# Tuning an antibody Fv against a UPF0033 domain

The target is a UPF0033 domain-containing protein from Alphaproteobacteria, possibly just one domain of it.

Target sequence: MRDDVEDDADSWRADRTLDARGLACPLPVLKARKWLVTMSAGETLLVEATDPMAAIDIPHLCQQDCHRLVRQERSADPGRPLLRFLIERGATAQPV

Starting Fv: VH: QVQLVQSGAEVKKPGASVKLSCKASGYTFTDYYINWVRQAPGQGLEWIGRIKASKGIISYAQKFQGRATLTADESTSTAYMELSSLRSEDTAVYFCARGIGPNNSQIFGYWGQGTLVTVSS VL: DIQMTQSPSSLSASVGDRVTITCRASQSVDDQLNWYQQKPGKAPKLLIYAADNLESGVPSRFSGSGSGTDFTLTISSLQPEDFATYYCQQGWSRFITFGQGTKVEIK

Co-folded model of the target and the binder:
Amino acid sequence: MRDDVEDDADSWRADRTLDARGLACPLPVLKARKWLVTMSAGETLLVEATDPMAAIDIPHLCQQDCHRLVRQERSADPGRPLLRFLIERGATAQPV
Amino acid sequence: QVQLVQSGAEVKKPGASVKLSCKASGYTFTDYYINWVRQAPGQGLEWIGRIKASKGIISYAQKFQGRATLTADESTSTAYMELSSLRSEDTAVYFCARGIGPNNSQIFGYWGQGTLVTVSS
Amino acid sequence: DIQMTQSPSSLSASVGDRVTITCRASQSVDDQLNWYQQKPGKAPKLLIYAADNLESGVPSRFSGSGSGTDFTLTISSLQPEDFATYYCQQGWSRFITFGQGTKVEIK
Repeated sequence: MRDDVEDDADSWRADRTLDARGLACPLPVLKARKWLVTMSAGETLLVEATDPMAAIDIPHLCQQDCHRLVRQERSADPGRPLLRFLIERGATAQPV
Repeated sequence: QVQLVQSGAEVKKPGASVKLSCKASGYTFTDYYINWVRQAPGQGLEWIGRIKASKGIISYAQKFQGRATLTADESTSTAYMELSSLRSEDTAVYFCARGIGPNNSQIFGYWGQGTLVTVSS
Repeated sequence: DIQMTQSPSSLSASVGDRVTITCRASQSVDDQLNWYQQKPGKAPKLLIYAADNLESGVPSRFSGSGSGTDFTLTISSLQPEDFATYYCQQGWSRFITFGQGTKVEIK
């Protein structure tokens, strides 16, 4: 599993990156929500996480706050659990 | 090698406009924001705004909203900043800057050499 | 807008001194705090990004720390080439702001 190779550079380009690796639920989703509020509509955020709960929480955040989940990937290497989410900031984000 | 080369010094009168350029090379121009930052003589750094050419995403500092206009020409890899209704306090060196990577647009790793704009009668 | 306040505004120090500059944000900026060095007549140069990451090519005597609202730039052993003005900058908000700067002079 290559986590910084050329394929990742093109496929995962974003305006900002939130490194949430090593953070436990609910910190990845709470931080992602806070970061998205500070961004302009149409800007993209790459979230990197290792807690498997992010695979539930981040898509739910996008649905709740009307952001677009452009891409999601889980590392194929079970020894290197990495989750990536590419999120496009929606026009009208609403906190719950 | 990333380079940002800015246009030459300008002398303007109050009330005029100025349009500065920042020509980018060594990277895919449309993948990155160009930020504009100015510095009045003996003063600190002041962010003006930024533009991402490929998406037309533009942000301005509140102070410059309505006076600054950011544009970009993808065919020449050149960003422009126009400032209207110039006053003497607009005398400054104007820099363009780019993020260290496409995913770190808020971290200014590359800077142009700066353009001095002098506003005087 | 997020206001960034640096302390001190200026300082005098000798070569070899440990120098500490602080930066306070008016609200949390998470770890999105960058430090720049600027010498007269030159563009700023990135030193530290995201609070504590050393930019490539920057000497290891430079380090950053902090999160939230309080941040510190440290020069562990001041060198002659370190006399410059230092700026903090938050990248949290889409509205970027800088601290007012800290001038470091040779005693």

Antibody residues carry H: (heavy) or L: (light), and target residues have no prefix. Numbering runs sequentially along each chain. All structures and outcomes here are model predictions, with no experimental testing behind them.

In the starting design, CDR-H3 runs along the target's R13–D15 loop and the strand holding R16 and T17, making backbone hydrogen bonds. CDR-H1 and CDR-H2 form salt bridges to R13, D15 and E43. The light chain covers the helix bearing K31, K34, W35 and T38, and also reaches R16 and S40. Each candidate is built on and compared with the incumbent, the best design so far.

## 1. H:K52R

H:K52R is computed to be unfavorable. The CDR-H2 lysine forms a salt bridge with D15, whereas the arginine candidate cannot be placed reliably on the target. Since the charge is unchanged, the bulkier guanidinium group may be the difficulty.

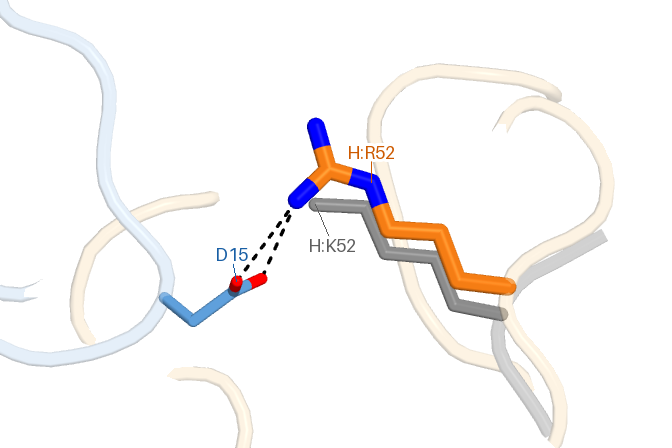
H:K52R beside D15, with the old side chain in gray, the new one in orange and target residues in blue. Here and below, any dashes link polar atoms that lie close in one sampled model; the text goes by what most predictions agree on, which may be fewer bonds.

## 2. H:P102I and L:D30E

Together, H:P102I and L:D30E are computed to be roughly neutral, so the incumbent stays. Isoleucine rests against R13 as the CDR-H3 proline does. In CDR-L1, the longer acid trades a K31 salt bridge and a W35 hydrogen bond for a salt bridge to K34. New heavy-chain contacts with M1 and R2 may offset losses around A14, D15 and T17.

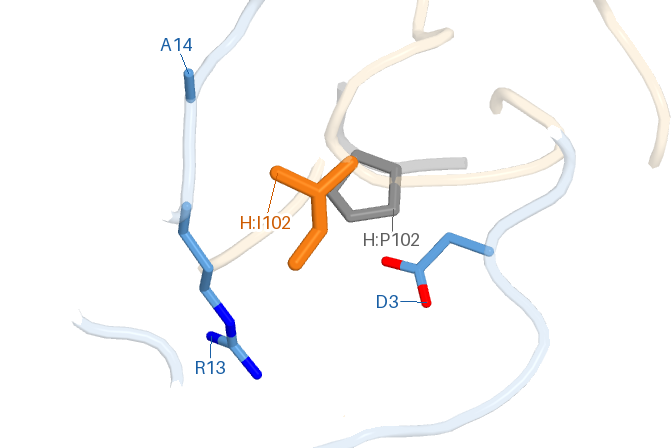
H:P102I with target residues D3, R13 and A14.

## 3. L:G91A and L:R94V

Pairing L:G91A with L:R94V is expected to reduce affinity sharply. In the incumbent, these CDR-L3 residues hydrogen-bond through their backbones to R16 and T38, respectively, and the arginine lies against S40. The candidate has no dependable binding mode, and neither mutation can be singled out.

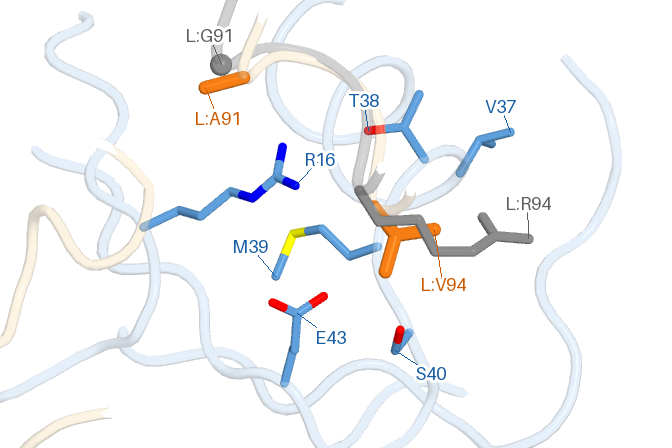
L:G91A and L:R94V near R16, T38 and S40.

## 4. L:G91D

L:G91D alone is computed to be strongly unfavorable. An acid near R16 sounds attractive, but the existing hydrogen bond comes from the glycine backbone, and with aspartate the complex becomes uncertain. A side chain here may disturb the loop's shape or fit.

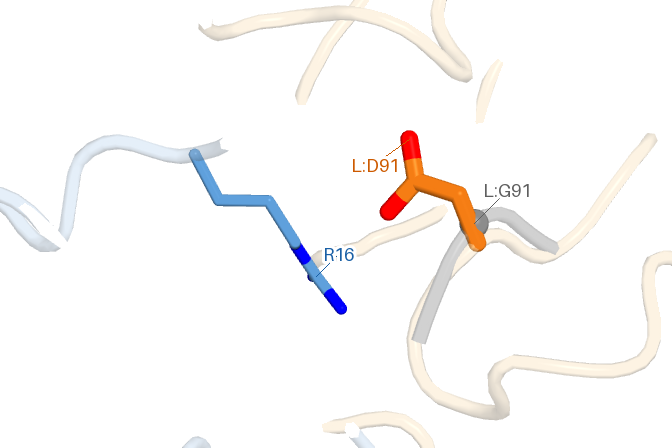
L:G91D laid onto the incumbent's pose, next to R16.

## 5. H:D31G and H:K55Y

A large drop in affinity is expected from H:D31G plus H:K55Y. Glycine removes the CDR-H1 side chain that salt-bridges R13, while tyrosine replaces a CDR-H2 lysine that only grazes G42 and T44. No reliable arrangement emerges, so the cause remains open.

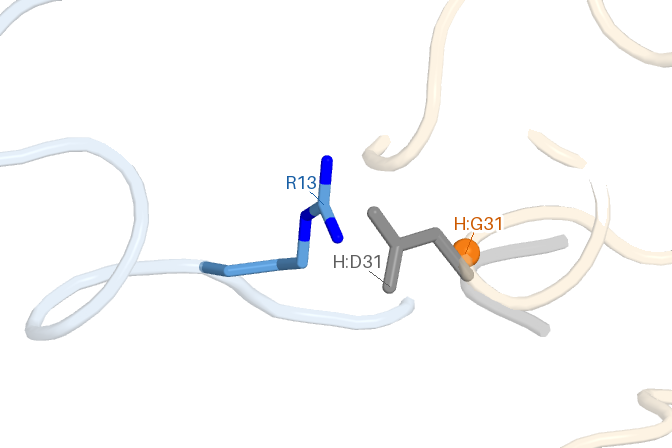
H:D31G beside target R13.

## 6. H:Y32P and H:N103G

The combination of H:Y32P and H:N103G is computed to be favorable, and it becomes the incumbent. The CDR-H1 tyrosine only brushes R13, and proline makes no lasting contact. In CDR-H3, glycine gives up the asparagine's packing and side-chain hydrogen bonds but preserves the backbone pairing with A14 and T17.

Elsewhere, H:R50 gains a hydrogen bond to S40 and H:K55 a salt bridge to E88, while the H:D31–R13 salt bridge and H:Y33–E43 hydrogen bond disappear. Glycine may let the loop settle more comfortably, though proline could equally be responsible.

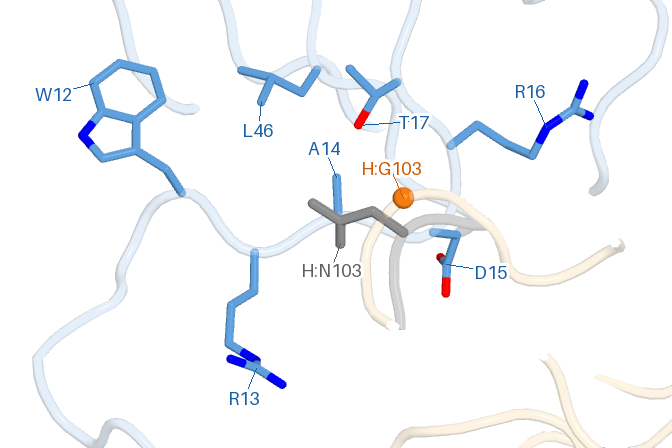
H:N103G along the target segment from W12 to T17, with L46.

## 7. L:R94L

L:R94L is expected to reduce affinity. Leucine retains the backbone bond to T38 and the contact with S40, but H:R50 loses its hydrogen bond to S40. This exposed-looking loop edge may prefer a long, charged side chain to a greasy one.

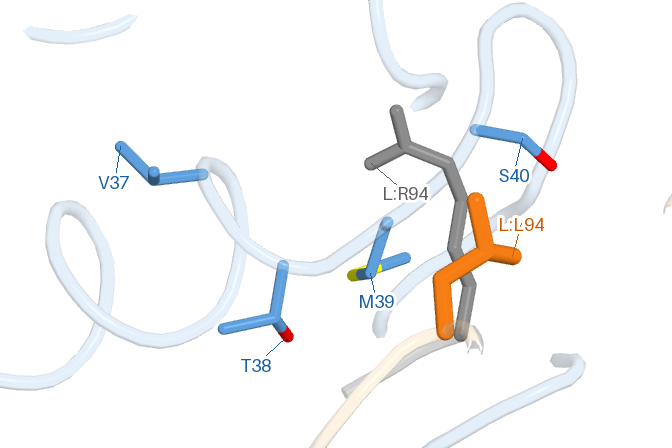
L:R94L with V37, T38, M39 and S40.

## 8. L:S93Q

With L:S93Q, expected affinity is essentially unchanged, and the serine stays. Both side chains merely skim T38, suggesting that this CDR-L3 position offers a longer polar group little to hold.

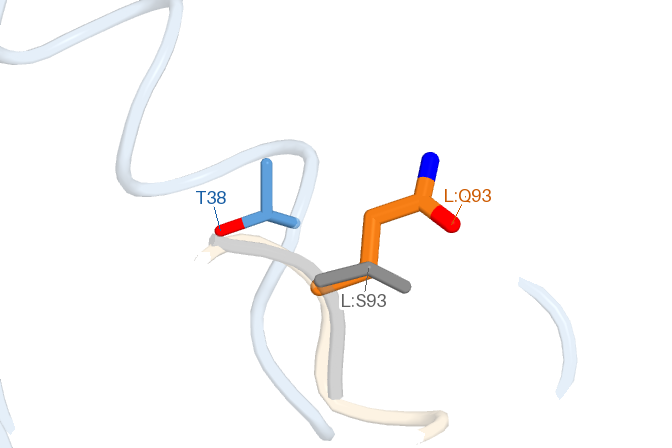
L:S93Q next to target T38.

## 9. H:Y33R

H:Y33R is computed to be highly unfavorable. The CDR-H1 tyrosine lies against E43, and arginine forms salt bridges to both D15 and E43. However, hydrogen bonds from H:R50 to S40, H:K55 to G42 and H:N104 to D15 are lost. H:R50 and H:K52 already serve these acids, so another cation plausibly crowds the network.

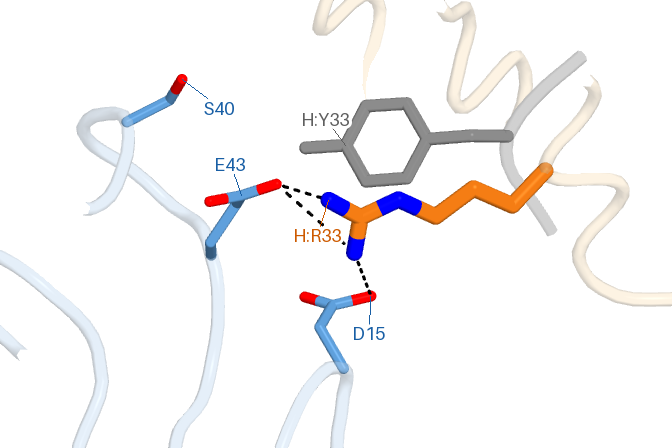
H:Y33R among D15, S40 and E43.

## 10. L:W92L

L:W92L is expected to enhance affinity substantially and is carried forward. The CDR-L3 tryptophan sits against K34, W35 and T38 on the helix. Leucine keeps the W35 and T38 packing and the backbone bond to T38, and restores a backbone bond to R16.

It also vacates K34, which now hydrogen-bonds to L:S28 and touches L:D30. The smaller side chain probably lets CDR-L1 close in, outweighing the loss of the H:K55–E88 salt bridge.

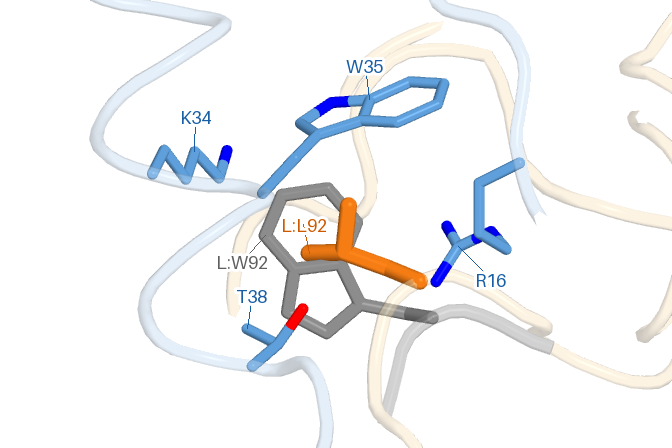
L:W92L with R16, K34, W35 and T38.

## 11. L:G91R and L:L92E

Introducing L:G91R with L:L92E is computed to be very unfavorable. Both original residues bond to R16 through their backbones, and the leucine covers W35 and T38. The candidate cannot be positioned with confidence. A cation near R16 and an acid against W35 are both plausible liabilities.

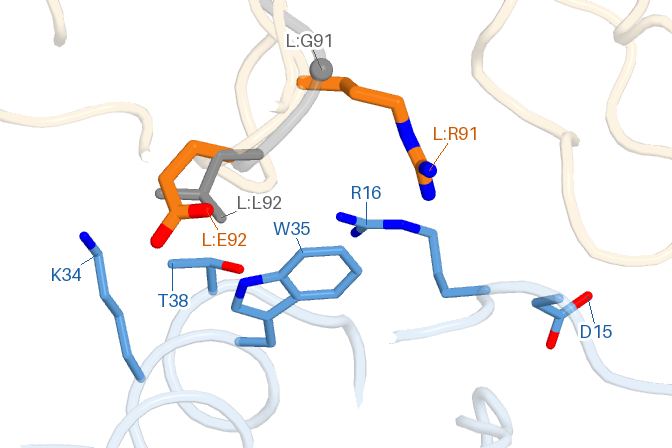
L:G91R and L:L92E laid onto the incumbent's pose, near R16, W35 and T38.

## 12. L:G91F

Affinity is expected to fall with L:G91F. The backbone bond to R16 survives, and L:Q32 gains a bond to R16, but L:L92 shifts its packing from T38 to K34. A ring can evidently fit, though apparently at the cost of displacing its neighbor.

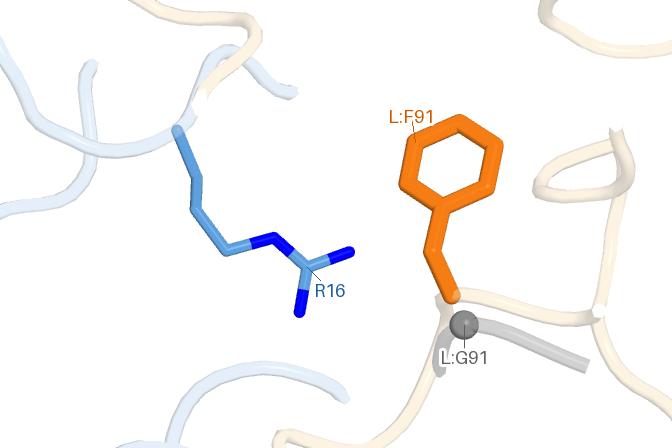
L:G91F beside target R16.

## 13. L:R94K

L:R94K is computed to make little difference, so arginine remains. In this incumbent, arginine also touches M39 and hydrogen-bonds to the T38 and M39 backbones, while sitting near the similarly charged R89. Lysine keeps only the backbone pairing with T38 and the S40 contact. Given the leucine result, length and charge may matter more than those extra bonds.

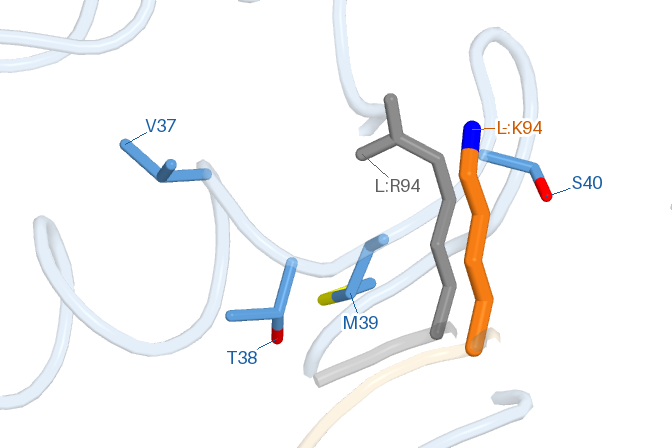
L:R94K alongside V37, T38, M39 and S40.

## 14. H:K52R and L:L92W

Combining H:K52R with L:L92W is expected to reduce affinity markedly. Arginine maintains the D15 salt bridge this time. Tryptophan loses the backbone bond to R16 and reoccupies K34, which loses its L:S28 hydrogen bonds and L:D30 packing. This mirrors candidate 10 in reverse, although arginine may add to the penalty.

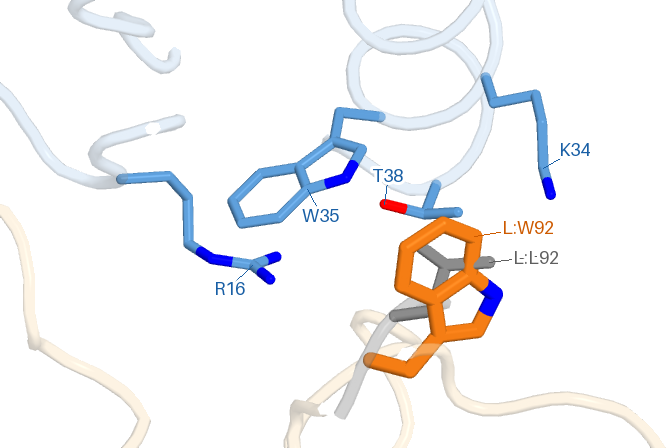
L:L92W against R16, K34, W35 and T38.

## 15. L:L92F and L:R94H

The L:L92F and L:R94H candidate is computed to be unfavorable. Phenylalanine retains leucine's contacts and reaches K34, while L:S28 loses its backbone bond to that lysine, recalling tryptophan. Histidine holds on to T38, M39 and S40 and touches P95, but drops the hydrogen bond to M39. The H:Y33–E43 packing and H:S59–S40 bond also go. Either mutation could contribute.

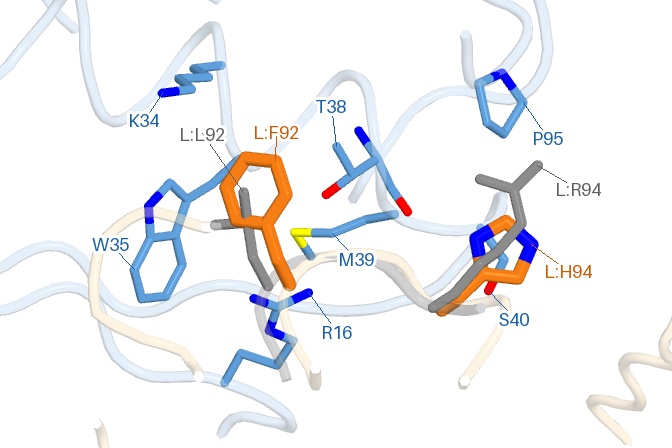
L:L92F and L:R94H near K34, W35, T38, M39, S40 and P95.

## 16. L:D30N

L:D30N is expected to cause a steep reduction in affinity. The CDR-L1 aspartate salt-bridges K31 and K34 and hydrogen-bonds to W35, while asparagine manages only a hydrogen bond to K34. The side chains are almost the same size, which points to negative charge as the key property.

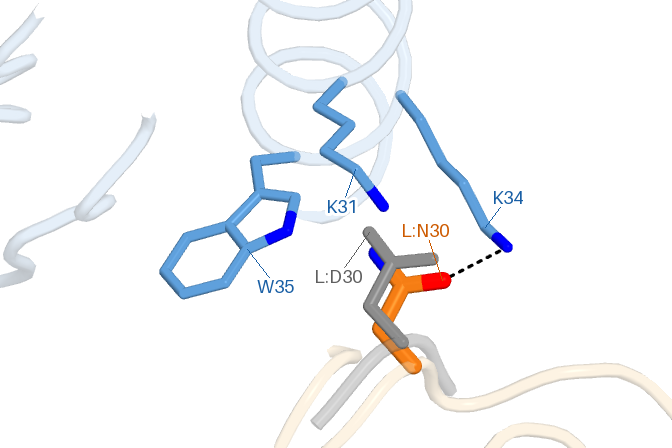
L:D30N facing K31, K34 and W35.

## 17. H:G103E and L:S93K

H:G103E together with L:S93K is computed to be strongly unfavorable, and the predicted complex is unreliable. The glycine pairs with the backbone of A14 and T17, whereas the serine hardly meets T38. Glutamate is the likelier culprit given its close-fitting site, but the mutations are not separated.

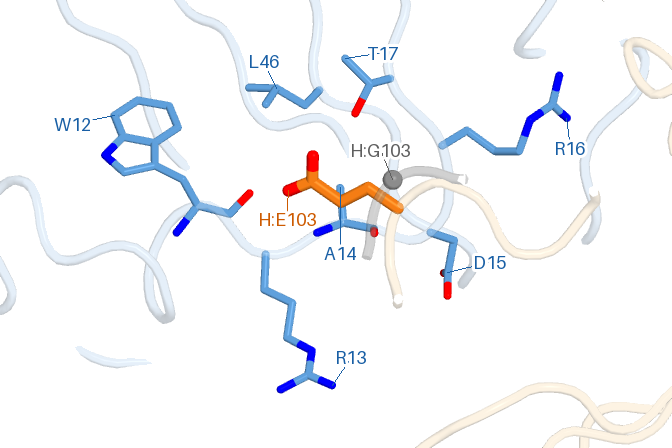
H:G103E laid onto the incumbent's pose, along W12 to T17 and near L46.

## 18. H:Y33R and H:S105V

Making both H:Y33R and H:S105V is expected to reduce affinity greatly. Arginine exchanges the tyrosine's hydrogen bond and packing with E43 for a D15 salt bridge, and the H:R50–S40 bond again disappears. In CDR-H3, valine keeps the backbone pairing with D15 and touches it, but lacks serine's hydroxyl bond. Arginine is already costly alone, so valine's share is unclear.

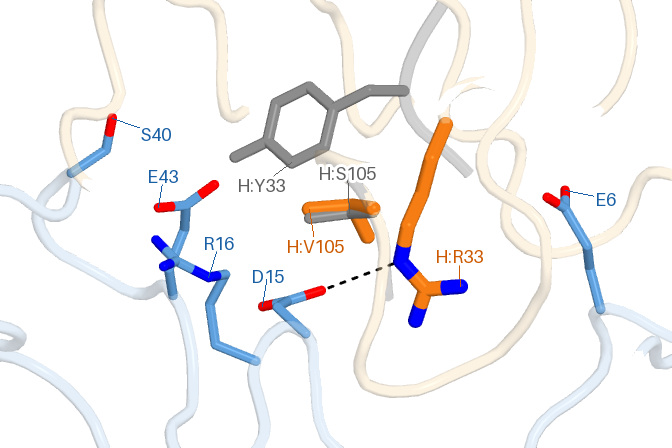
H:Y33R and H:S105V near D15, R16, S40 and E43.

## What the target wants from a binder

The best design is candidate 10, which carries H:Y32P, H:N103G and L:W92L. It has a confidently modelled interface and is expected to bind much more tightly than the starting Fv.

Final sequence: VH: QVQLVQSGAEVKKPGASVKLSCKASGYTFTDPYINWVRQAPGQGLEWIGRIKASKGIISYAQKFQGRATLTADESTSTAYMELSSLRSEDTAVYFCARGIGPGNSQIFGYWGQGTLVTVSS VL: DIQMTQSPSSLSASVGDRVTITCRASQSVDDQLNWYQQKPGKAPKLLIYAADNLESGVPSRFSGSGSGTDFTLTISSLQPEDFATYYCQQGLSRFITFGQGTKVEIK

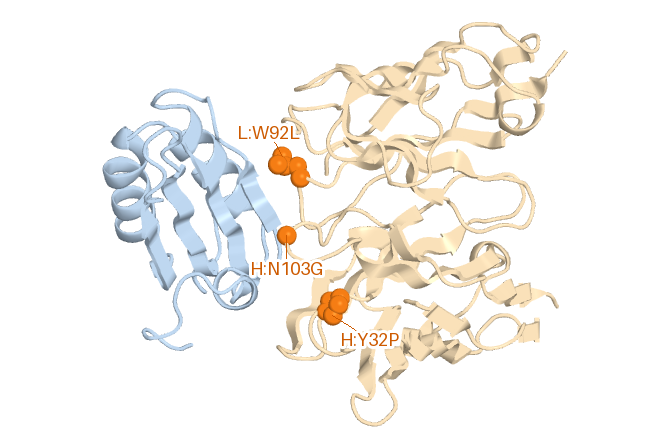
The final complex, with the target in pale blue, the binder in pale orange and side chains that differ from the start as orange spheres.

On the helix, the predictions favor an acid at L:30 for K31 and K34, and a compact hydrophobic residue at L:92 for W35 and T38. Leucine there leaves K34 accessible to CDR-L1, whereas aromatic rings appear to intrude. Glycine is preferred at L:91, where the backbone meets R16, and arginine or lysine at L:94, beside T38 and S40.

Along A14 to T17, the predictions favor backbone pairing through H:G103, H:N104 and H:S105, although the glycine's benefit is only seen together with H:P32. Around D15, S40 and E43, they favor keeping H:Y33, H:R50 and H:K52.

The changes to avoid are neutralizing L:D30, adding a side chain at L:91, enlarging L:L92, and placing arginine at H:33 or H:52. A new salt bridge is a poor bargain in these models when the surrounding hydrogen bonds are lost with it.